Interviewer: The target is the divalent-cation tolerance protein CutA from a Planctomycetales bacterium.

Target sequence: MTEFIELTTTTASEQEARELAQLLVDQRLAACVHISGPIRSIYRWQGELCDAVEFHCSIKSLAAHAAQLMQLIRQAHSYDTPQIIVIPVTDCDPSYAQWWREQVAPDDSR

Starting minibinder sequence: SEEEYRNAFLARLITKLAKAGQEEMIKGVIRAQGKSEEDLEAIAAAFKDEEAKETFKRLYEEVKAQ

Folding the sequences together gives this model.
């Protein structure tokens, strides 16, 4: 089992992505959230070809946080059926891994 | 404004968490905000569900007391 995960989701607006990112980082549930966009999302839904502008969130966290992250994101998300994918991180640079652990460690100063 | 959006975002999230019985998750959100009493009132004003608003206020006081 890998220690780190990348969790991804997409939002309808950049502002939603920013609020979600701040929520997760401030709770120390993510070390970092990369927001990219606008992106073009092409998909078929209920037989119709859909073409939407969205914003992609790449959330760096721990496998141990995955269940909590998915639940929090589902509840925070404006979509009824948000894209939420968990991707195991099989390896990363040791210095980056150390920084990552520090960002998602419990904050004892509180 | 961005502040109004954030307060509405937090109120909607906390309302959903409260209805799901996720009080520890609500406390986590509150701790992360580092909010003053003035910020609390602004967030409280954004709630559309009175029961969720009262749950938020109660949990805020529990977090403050820790």

Designer: All structures and changes in binding described here are predicted, not measured.

Interviewer: The first round pairs Lys16→Tyr with Met25→Leu in the binder. Lys16 rests against target Gln75, and Met25 against target Gln71 and Leu72. Is this variant worse at binding than the starting design, our template?

Designer: Yes, it is predicted to be far worse. No reliable bound arrangement emerges, so there are no new contacts to interpret, and neither substitution can be singled out.

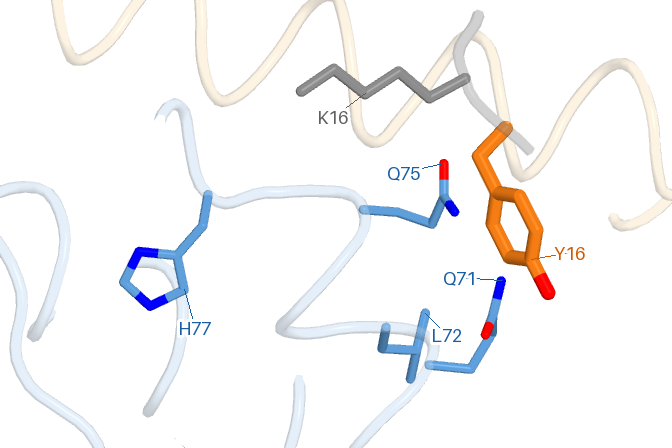
Lys16→Tyr near target Gln71, Leu72, Gln75 and His77, with the old side chain gray, the new one orange and target residues blue. Dashes in these pictures mark polar contacts in a single prediction; only those that persist from model to model count as bonds in the text.

Interviewer: Binder Val29, in the second helix, touches target Leu23. Is Val29→Ile likely to harm binding?

Designer: No, it is predicted to be neutral, and the template stays. Isoleucine also meets Leu23, so its extra carbon seems to add little.

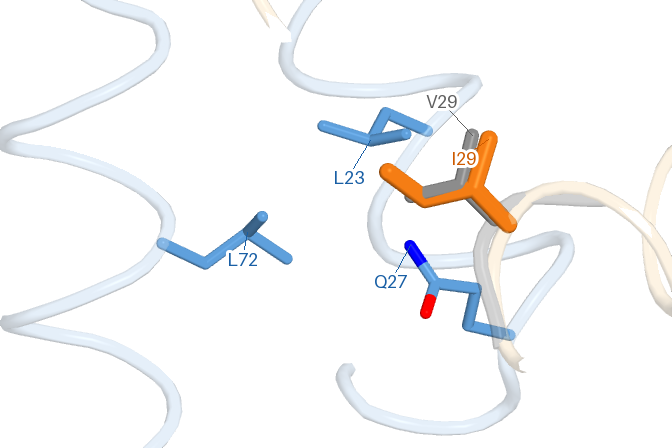
Val29→Ile beside target Leu23, Gln27 and Leu72.

Interviewer: How does binding shift, if at all, with Lys16→Glu alone, replacing the first-helix lysine that lies against target Gln75?

Designer: It shifts sharply downward in the prediction, with no dependable placement on the target. Glutamate shortens the side chain and reverses its charge, and either change might be responsible.

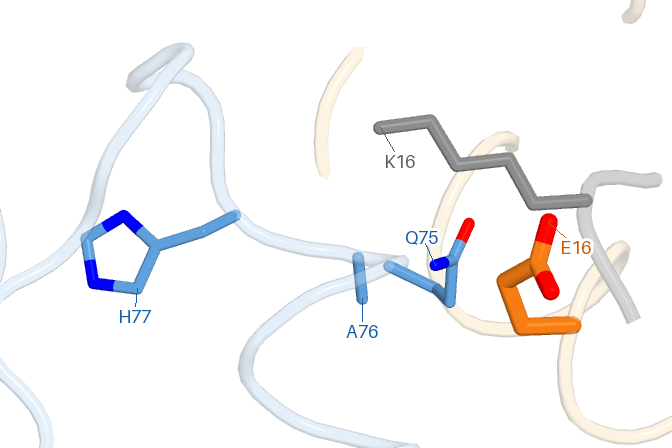
Lys16→Glu beside target Gln75, Ala76 and His77.

Interviewer: Binder Arg6, in the first helix, leans on target Glu19 and forms a salt bridge with target Asp26. Does Arg6→His enhance binding?

Designer: Yes, predicted binding improves, and this becomes the template. Histidine gives up the salt bridge but both touches and hydrogen-bonds to Glu19, while binder Phe9 gains contact with target Leu20. The compact ring may let the helix settle more snugly.

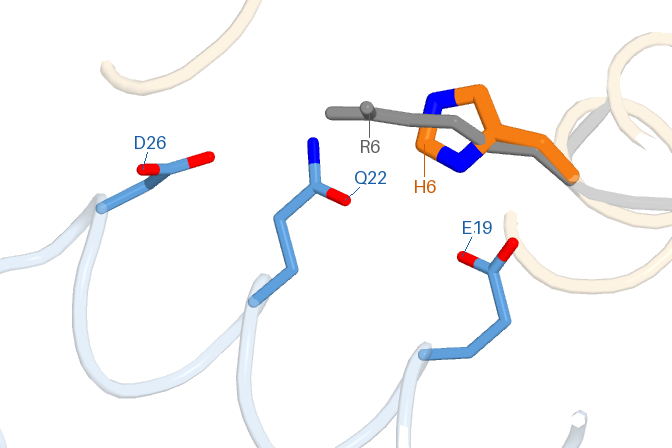
Arg6→His with target Glu19, Gln22 and Asp26.

Interviewer: Judge Ala32→Gly, in the binder's second helix, where alanine sits against target Asp26 and Gln27. Does binding drop?

Designer: No, computed binding climbs, and the glycine is kept. It only grazes those residues. Glycine usually costs a helix some stability, so perhaps the alanine methyl fits poorly against this polar patch, though the contacts alone don't establish that.

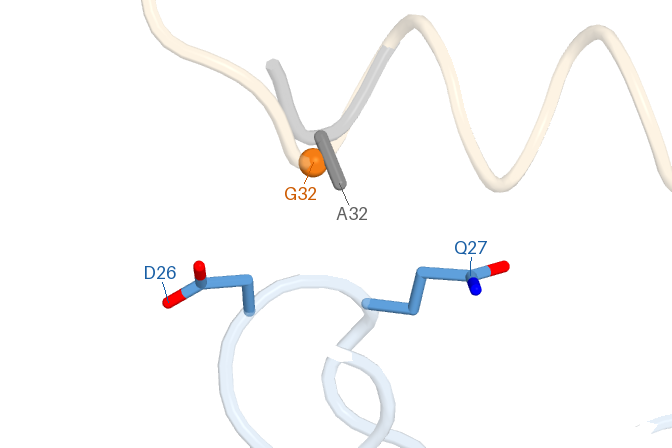
Ala32→Gly opposite target Asp26 and Gln27.

Interviewer: Binder Ala20, in the first helix, has no lasting contact with the target. Does Ala20→Asp make a better or a worse binder?

Designer: Neither; predicted binding stays comparable, and the template keeps alanine. Aspartate does hydrogen-bond to target Gln75, but an exposed bond may barely repay the cost of displacing water.

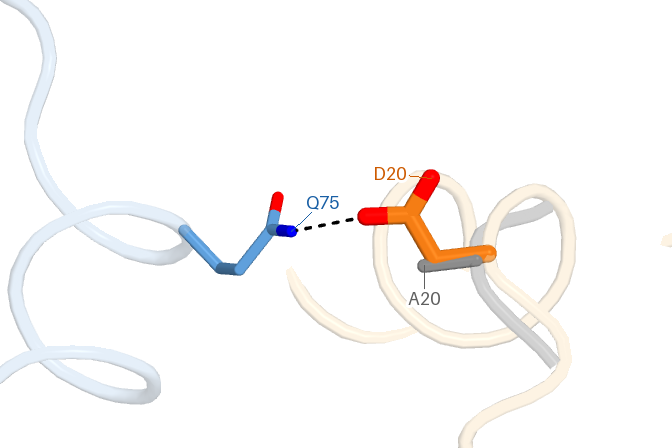
Ala20→Asp near target Gln75.

Interviewer: Binder Leu13, in the first helix, nestles among target Leu23, Leu72, Gln75 and Ala76. Is the Leu13→Ile variant worse at binding than the template?

Designer: Yes, it is modelled as worse. Isoleucine reaches only Ala76, and binder Phe9 loses target Leu20, although binder Arg12 gains a hydrogen bond to the Ala76 backbone. Branching next to the backbone probably keeps isoleucine from filling this largely hydrophobic patch.

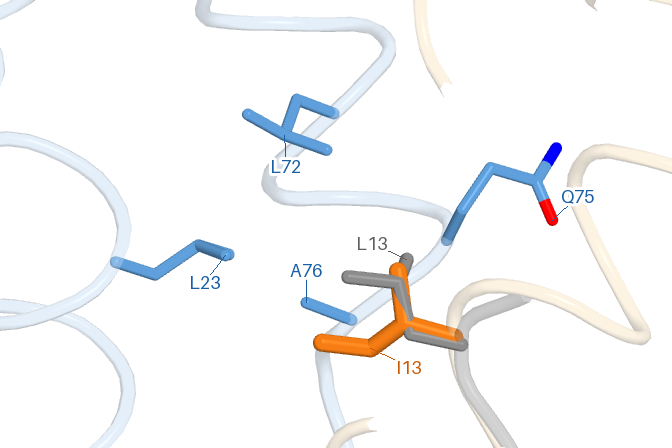
Leu13→Ile among target Leu23, Leu72, Gln75 and Ala76.

Interviewer: This round combines Ala20→Asp with the loop substitutions Gln22→Asn and Gly34→Val. Binder Gln22 brushes target Gln71, while Ala20 and Gly34 make no consistent contact. Is the combination likely to be harmful?

Designer: No, it is predicted to be beneficial, and all three enter the template. Asp20 hydrogen-bonds to target Gln75, Asn22 still brushes Gln71, and Val34 finds no steady partner. Binder Gln33 now lies against target Gln22 and Asp26. Since Asp20 alone is neutral, the loop changes probably contribute, perhaps by repositioning the second helix.

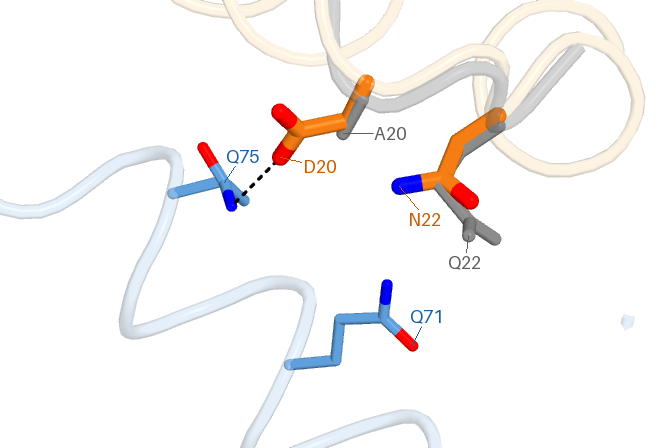
Gln22→Asn and Ala20→Asp with target Gln71 and Gln75.

Interviewer: Next come Leu13→Phe and Asp20→Glu. Leu13 contacts target Leu23, Leu72, Gln75 and Ala76, and Asp20 bonds to that same Gln75. How does binding shift, if at all?

Designer: Predicted binding shifts far downward. Both new residues keep those partners, and the binder's Gly28 backbone gains a hydrogen bond to target Gln27. However, binder Leu17, Met25 and Val29 lose target Gln75, Gln71 and Leu23, respectively. The bulky ring may prop its neighbors away, though glutamate could share the blame.

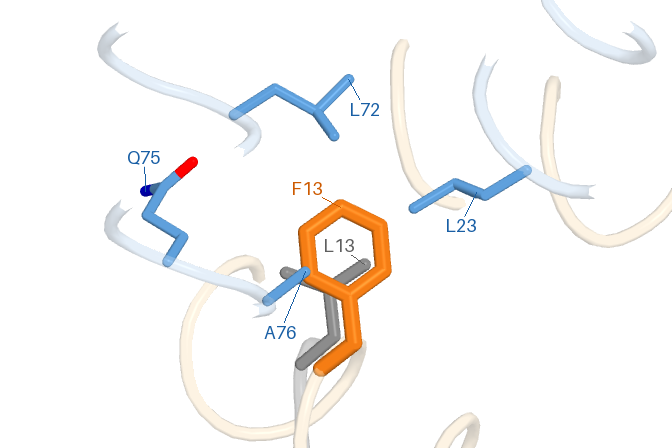
Leu13→Phe among target Leu23, Leu72, Gln75 and Ala76.

Interviewer: Take His6→Phe, Leu17→Pro and Asp20→Ser together. His6 bonds to target Glu19, while Leu17 touches target Gln75 and Asp20 bonds to it. Does this variant enhance binding?

Designer: No, it greatly reduces expected binding. Phe6 meets target Glu19, Gln22 and Leu23, and Pro17 still touches Gln75, but both hydrogen bonds disappear. Binder Tyr5 loses target Glu16 and Glu19, and Phe9 loses target Leu20, despite new second-helix contacts with target Gln75 and Gln27. Proline may distort the first helix, but its effect isn't isolated.

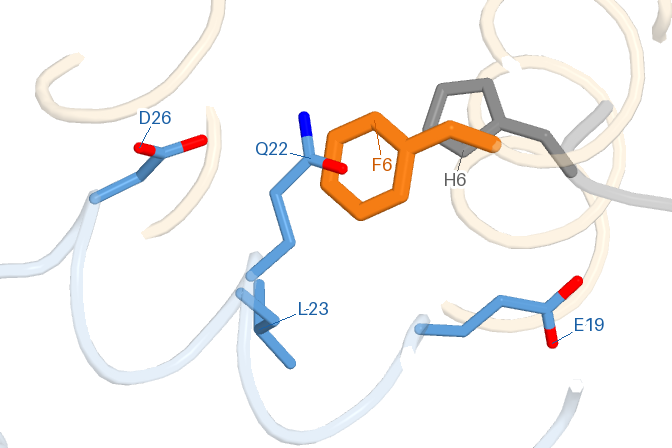
His6→Phe with target Glu19, Gln22, Leu23 and Asp26.

Interviewer: Judge Val29→Ile on the current template, where the valine still touches target Leu23. Does binding drop?

Designer: Yes, this time it drops in the prediction. Isoleucine keeps Leu23, but binder Met25 loses target Gln71 and binder Gln33 loses target Asp26. The second helix may now have less room for extra bulk, so a substitution tolerated earlier becomes costly.

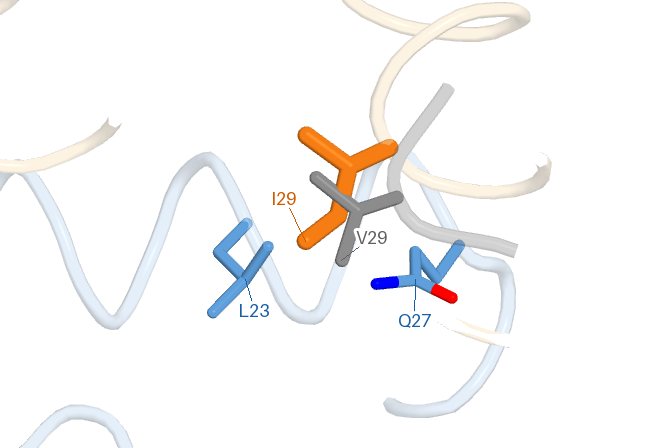
Val29→Ile beside target Leu23 and Gln27.

Interviewer: Does Leu13→Val, at the leucine lying among target Leu23, Leu72, Gln75 and Ala76, make a better or a worse binder?

Designer: A worse binder, by prediction. As with isoleucine, only the Ala76 contact survives, binder Phe9 loses target Leu20, and binder Arg12 bonds to the Ala76 backbone. The repeated pattern suggests that this patch needs leucine's shape and reach as well as its hydrophobicity.

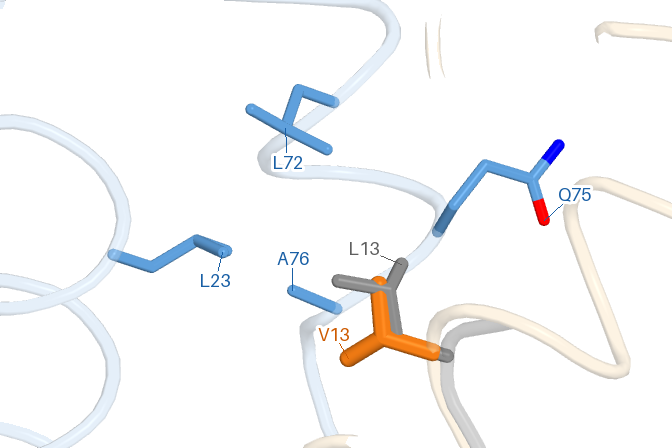
Leu13→Val among target Leu23, Leu72, Gln75 and Ala76.

Interviewer: Binder Glu2 forms a salt bridge with target Arg18, and binder Val29 touches target Leu23. Is the variant with Glu2→Leu and Val29→Ala worse at binding than the template?

Designer: Yes, it is computed to be far worse, and no trustworthy complex emerges. Removing a charge pair from one helix while shrinking a hydrophobic contact on the other may loosen both, but their shares are unknown.

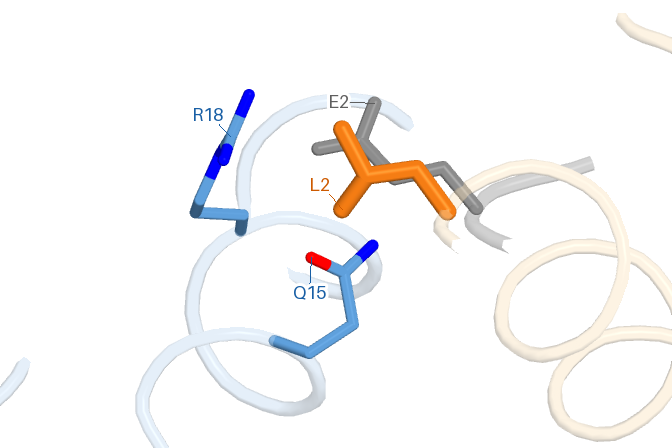
Glu2→Leu near target Gln15 and Arg18.

Interviewer: Now Leu17→Ile comes with Gln33→Ala. Leu17 touches target Gln75, while Gln33 lies against target Gln22 and Asp26, hydrogen-bonding to the former. Is the pair likely to harm binding?

Designer: No, it is predicted to help, and both join the template. Ile17 keeps Gln75, Ala33 has no regular contact, and binder Phe9 loses target Leu20. The contacts don't explain the gain. Alanine may favor the helix or avoid burying a polar group, and isoleucine may also contribute.

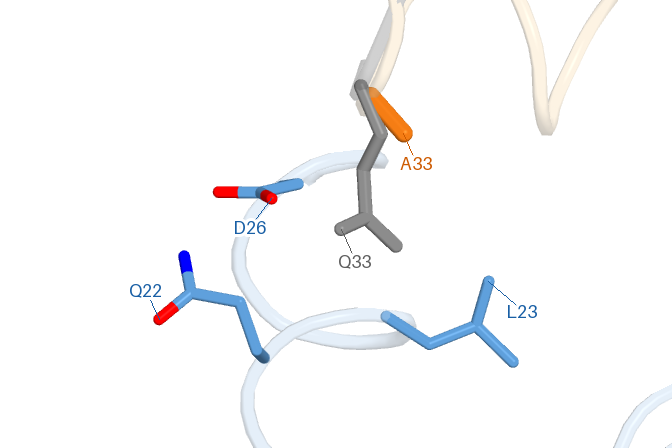
Gln33→Ala opposite target Gln22, Leu23 and Asp26.

Interviewer: How does binding shift with Lys16→Phe and Val29→Thr, replacing residues that rest on target Gln75 and Leu23, respectively?

Designer: It shifts steeply downward in the prediction, leaving the binder's position uncertain. This fits the earlier losses when Lys16 gives up its positive charge, although a polar threonine beside Leu23 could hurt too.

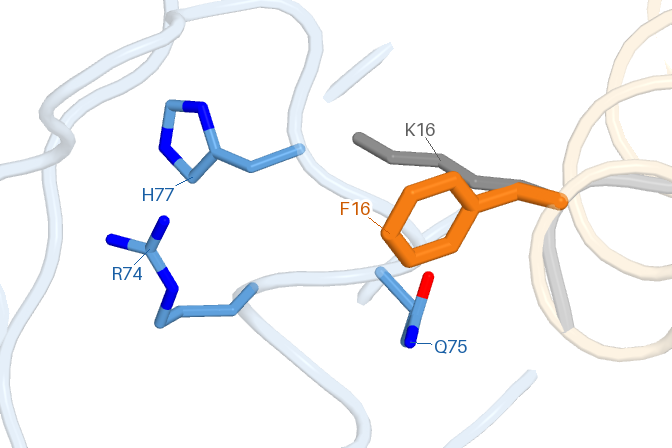
Lys16→Phe, with the variant overlaid on the template's pose, near target Arg74, Gln75 and His77.

Interviewer: This round pairs His6→Phe with Val29→Thr. The histidine bonds to target Glu19, and the valine contacts target Leu23. Does the pair enhance binding?

Designer: No, it reduces modelled binding. Phe6 touches target Glu19 and Gln22 without a hydrogen bond, and Thr29 trades Leu23 for a bond to target Gln27. Binder Tyr5 and Leu13 lose target Glu19 and Leu72, respectively. Either mismatch could matter: a nonpolar ring among polar groups, or a hydroxyl at a hydrophobic contact.

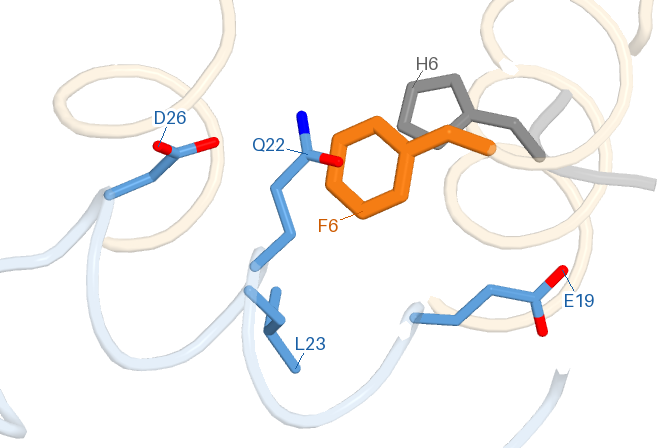
His6→Phe beside target Glu19, Gln22, Leu23 and Asp26.

Interviewer: Judge Asn22→Tyr with Gly28→Ala. Binder Asn22 skims target Gln71 from the loop, and Gly28 skims target Gln27 from the second helix. Does binding drop?

Designer: Yes, predicted binding drops a long way. Tyr22 only brushes target Gln71 and Gln75, and Ala28 only brushes target Gln27, so the contacts offer no clear explanation. Both substitutions add bulk, which might disturb how the helices sit.

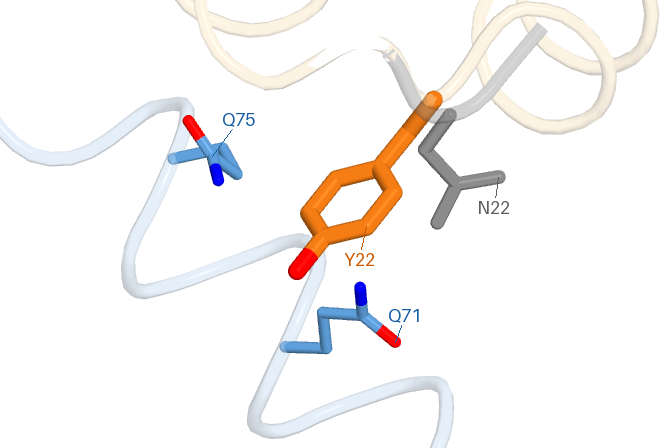
Asn22→Tyr near target Gln71 and Gln75.

Interviewer: Does Lys16→Arg, at the lysine resting on target Gln75, make a better or a worse binder?

Designer: Neither; it is predicted to be comparable, so lysine stays. Arginine keeps the contact and adds hydrogen bonds to the backbone of target Gln75 and His77. Set beside the glutamate and aromatic variants, this suggests that a long, positive side chain matters more than extra bonds.

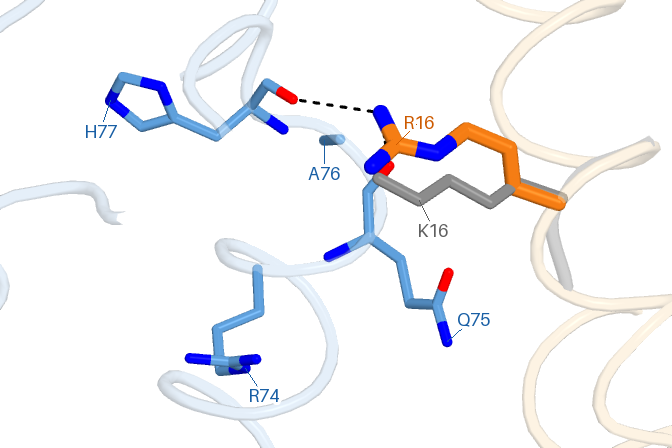
Lys16→Arg with target Arg74, Gln75, Ala76 and His77.

Interviewer: Consider Tyr5→Phe, His6→Arg and Lys16→Arg. Tyr5 lies across target Gln15, Glu16 and Glu19, His6 bonds to that Glu19, and Lys16 touches target Gln75. Is this variant worse at binding than the template?

Designer: Yes, it is predicted to be worse. Phe5 keeps tyrosine's partners, and Arg6 forms salt bridges with target Glu19 and Asp26 and a hydrogen bond with target Gln22. Binder Arg16 and Arg12 bond to the target backbone from Gln75 to His77. These added contacts don't explain the loss. Earlier rounds make undoing His6 a plausible cause, but the missing tyrosine hydroxyl may matter too.

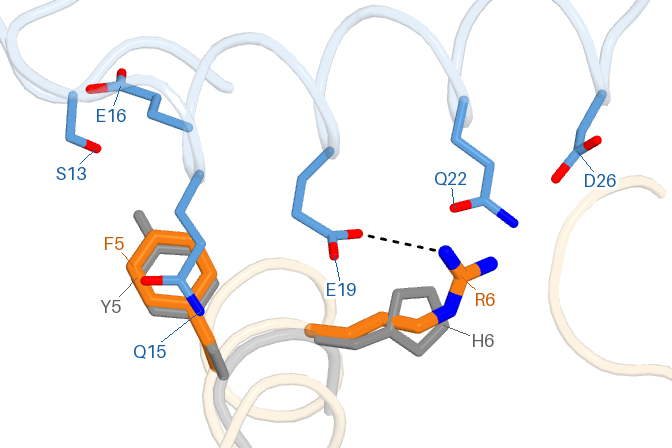
Tyr5→Phe and His6→Arg with target Ser13, Gln15, Glu16, Glu19, Gln22 and Asp26.

Interviewer: Which design is best overall?

Designer: The template carrying Arg6→His, Leu17→Ile, Ala20→Asp, Gln22→Asn, Ala32→Gly, Gln33→Ala and Gly34→Val. It is predicted to bind far better than the starting design, with a confidently modelled interface.

Final sequence: SEEEYHNAFLARLITKIAKDGNEEMIKGVIRGAVKSEEDLEAIAAAFKDEEAKETFKRLYEEVKAQ

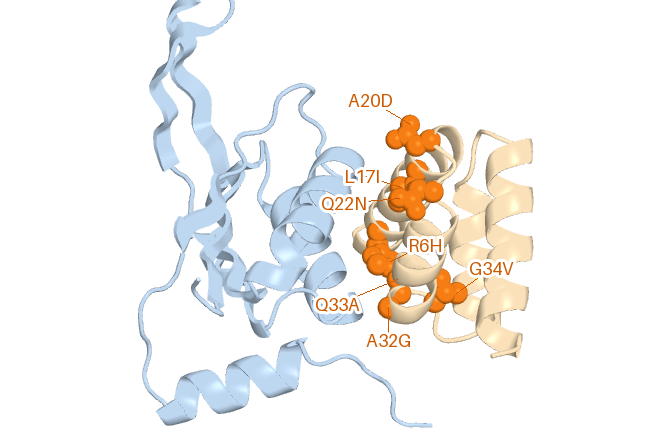
The whole final complex, with the target pale blue, the binder pale orange and side chains that differ from the start as orange spheres.

Interviewer: What does this target want from a binder?

Designer: The predictions favor a closely fitted hydrophobic center, with binder Phe9, Leu13, Met25 and Val29 covering the helical surface around target Leu23, Leu72 and Ala76. Leucine suits position 13, and no replacement tried improves on valine at 29.

Toward one end, they favor histidine at binder position 6, bonding to target Glu19, with Tyr5 alongside and Glu2 paired with target Arg18. Toward the other, target Gln75 is met by a long, positive side chain at 16, together with binder Ile17 and Asp20, whose individual benefits are unproven. Near target Asp26, small residues fare well: glycine at 32 and, alongside Ile17, alanine at 33.

The predictions argue against isoleucine or valine at 13, glutamate at 16, and extra bulk at 29 in the later template. With less certainty, because these come in combinations, they also disfavor aromatics at 13 or 16, phenylalanine at 6, proline at 17, a smaller or polar residue at 29, and enlarging 22 and 28 together. Added hydrogen bonds and salt bridges alone are no assurance of better predicted binding.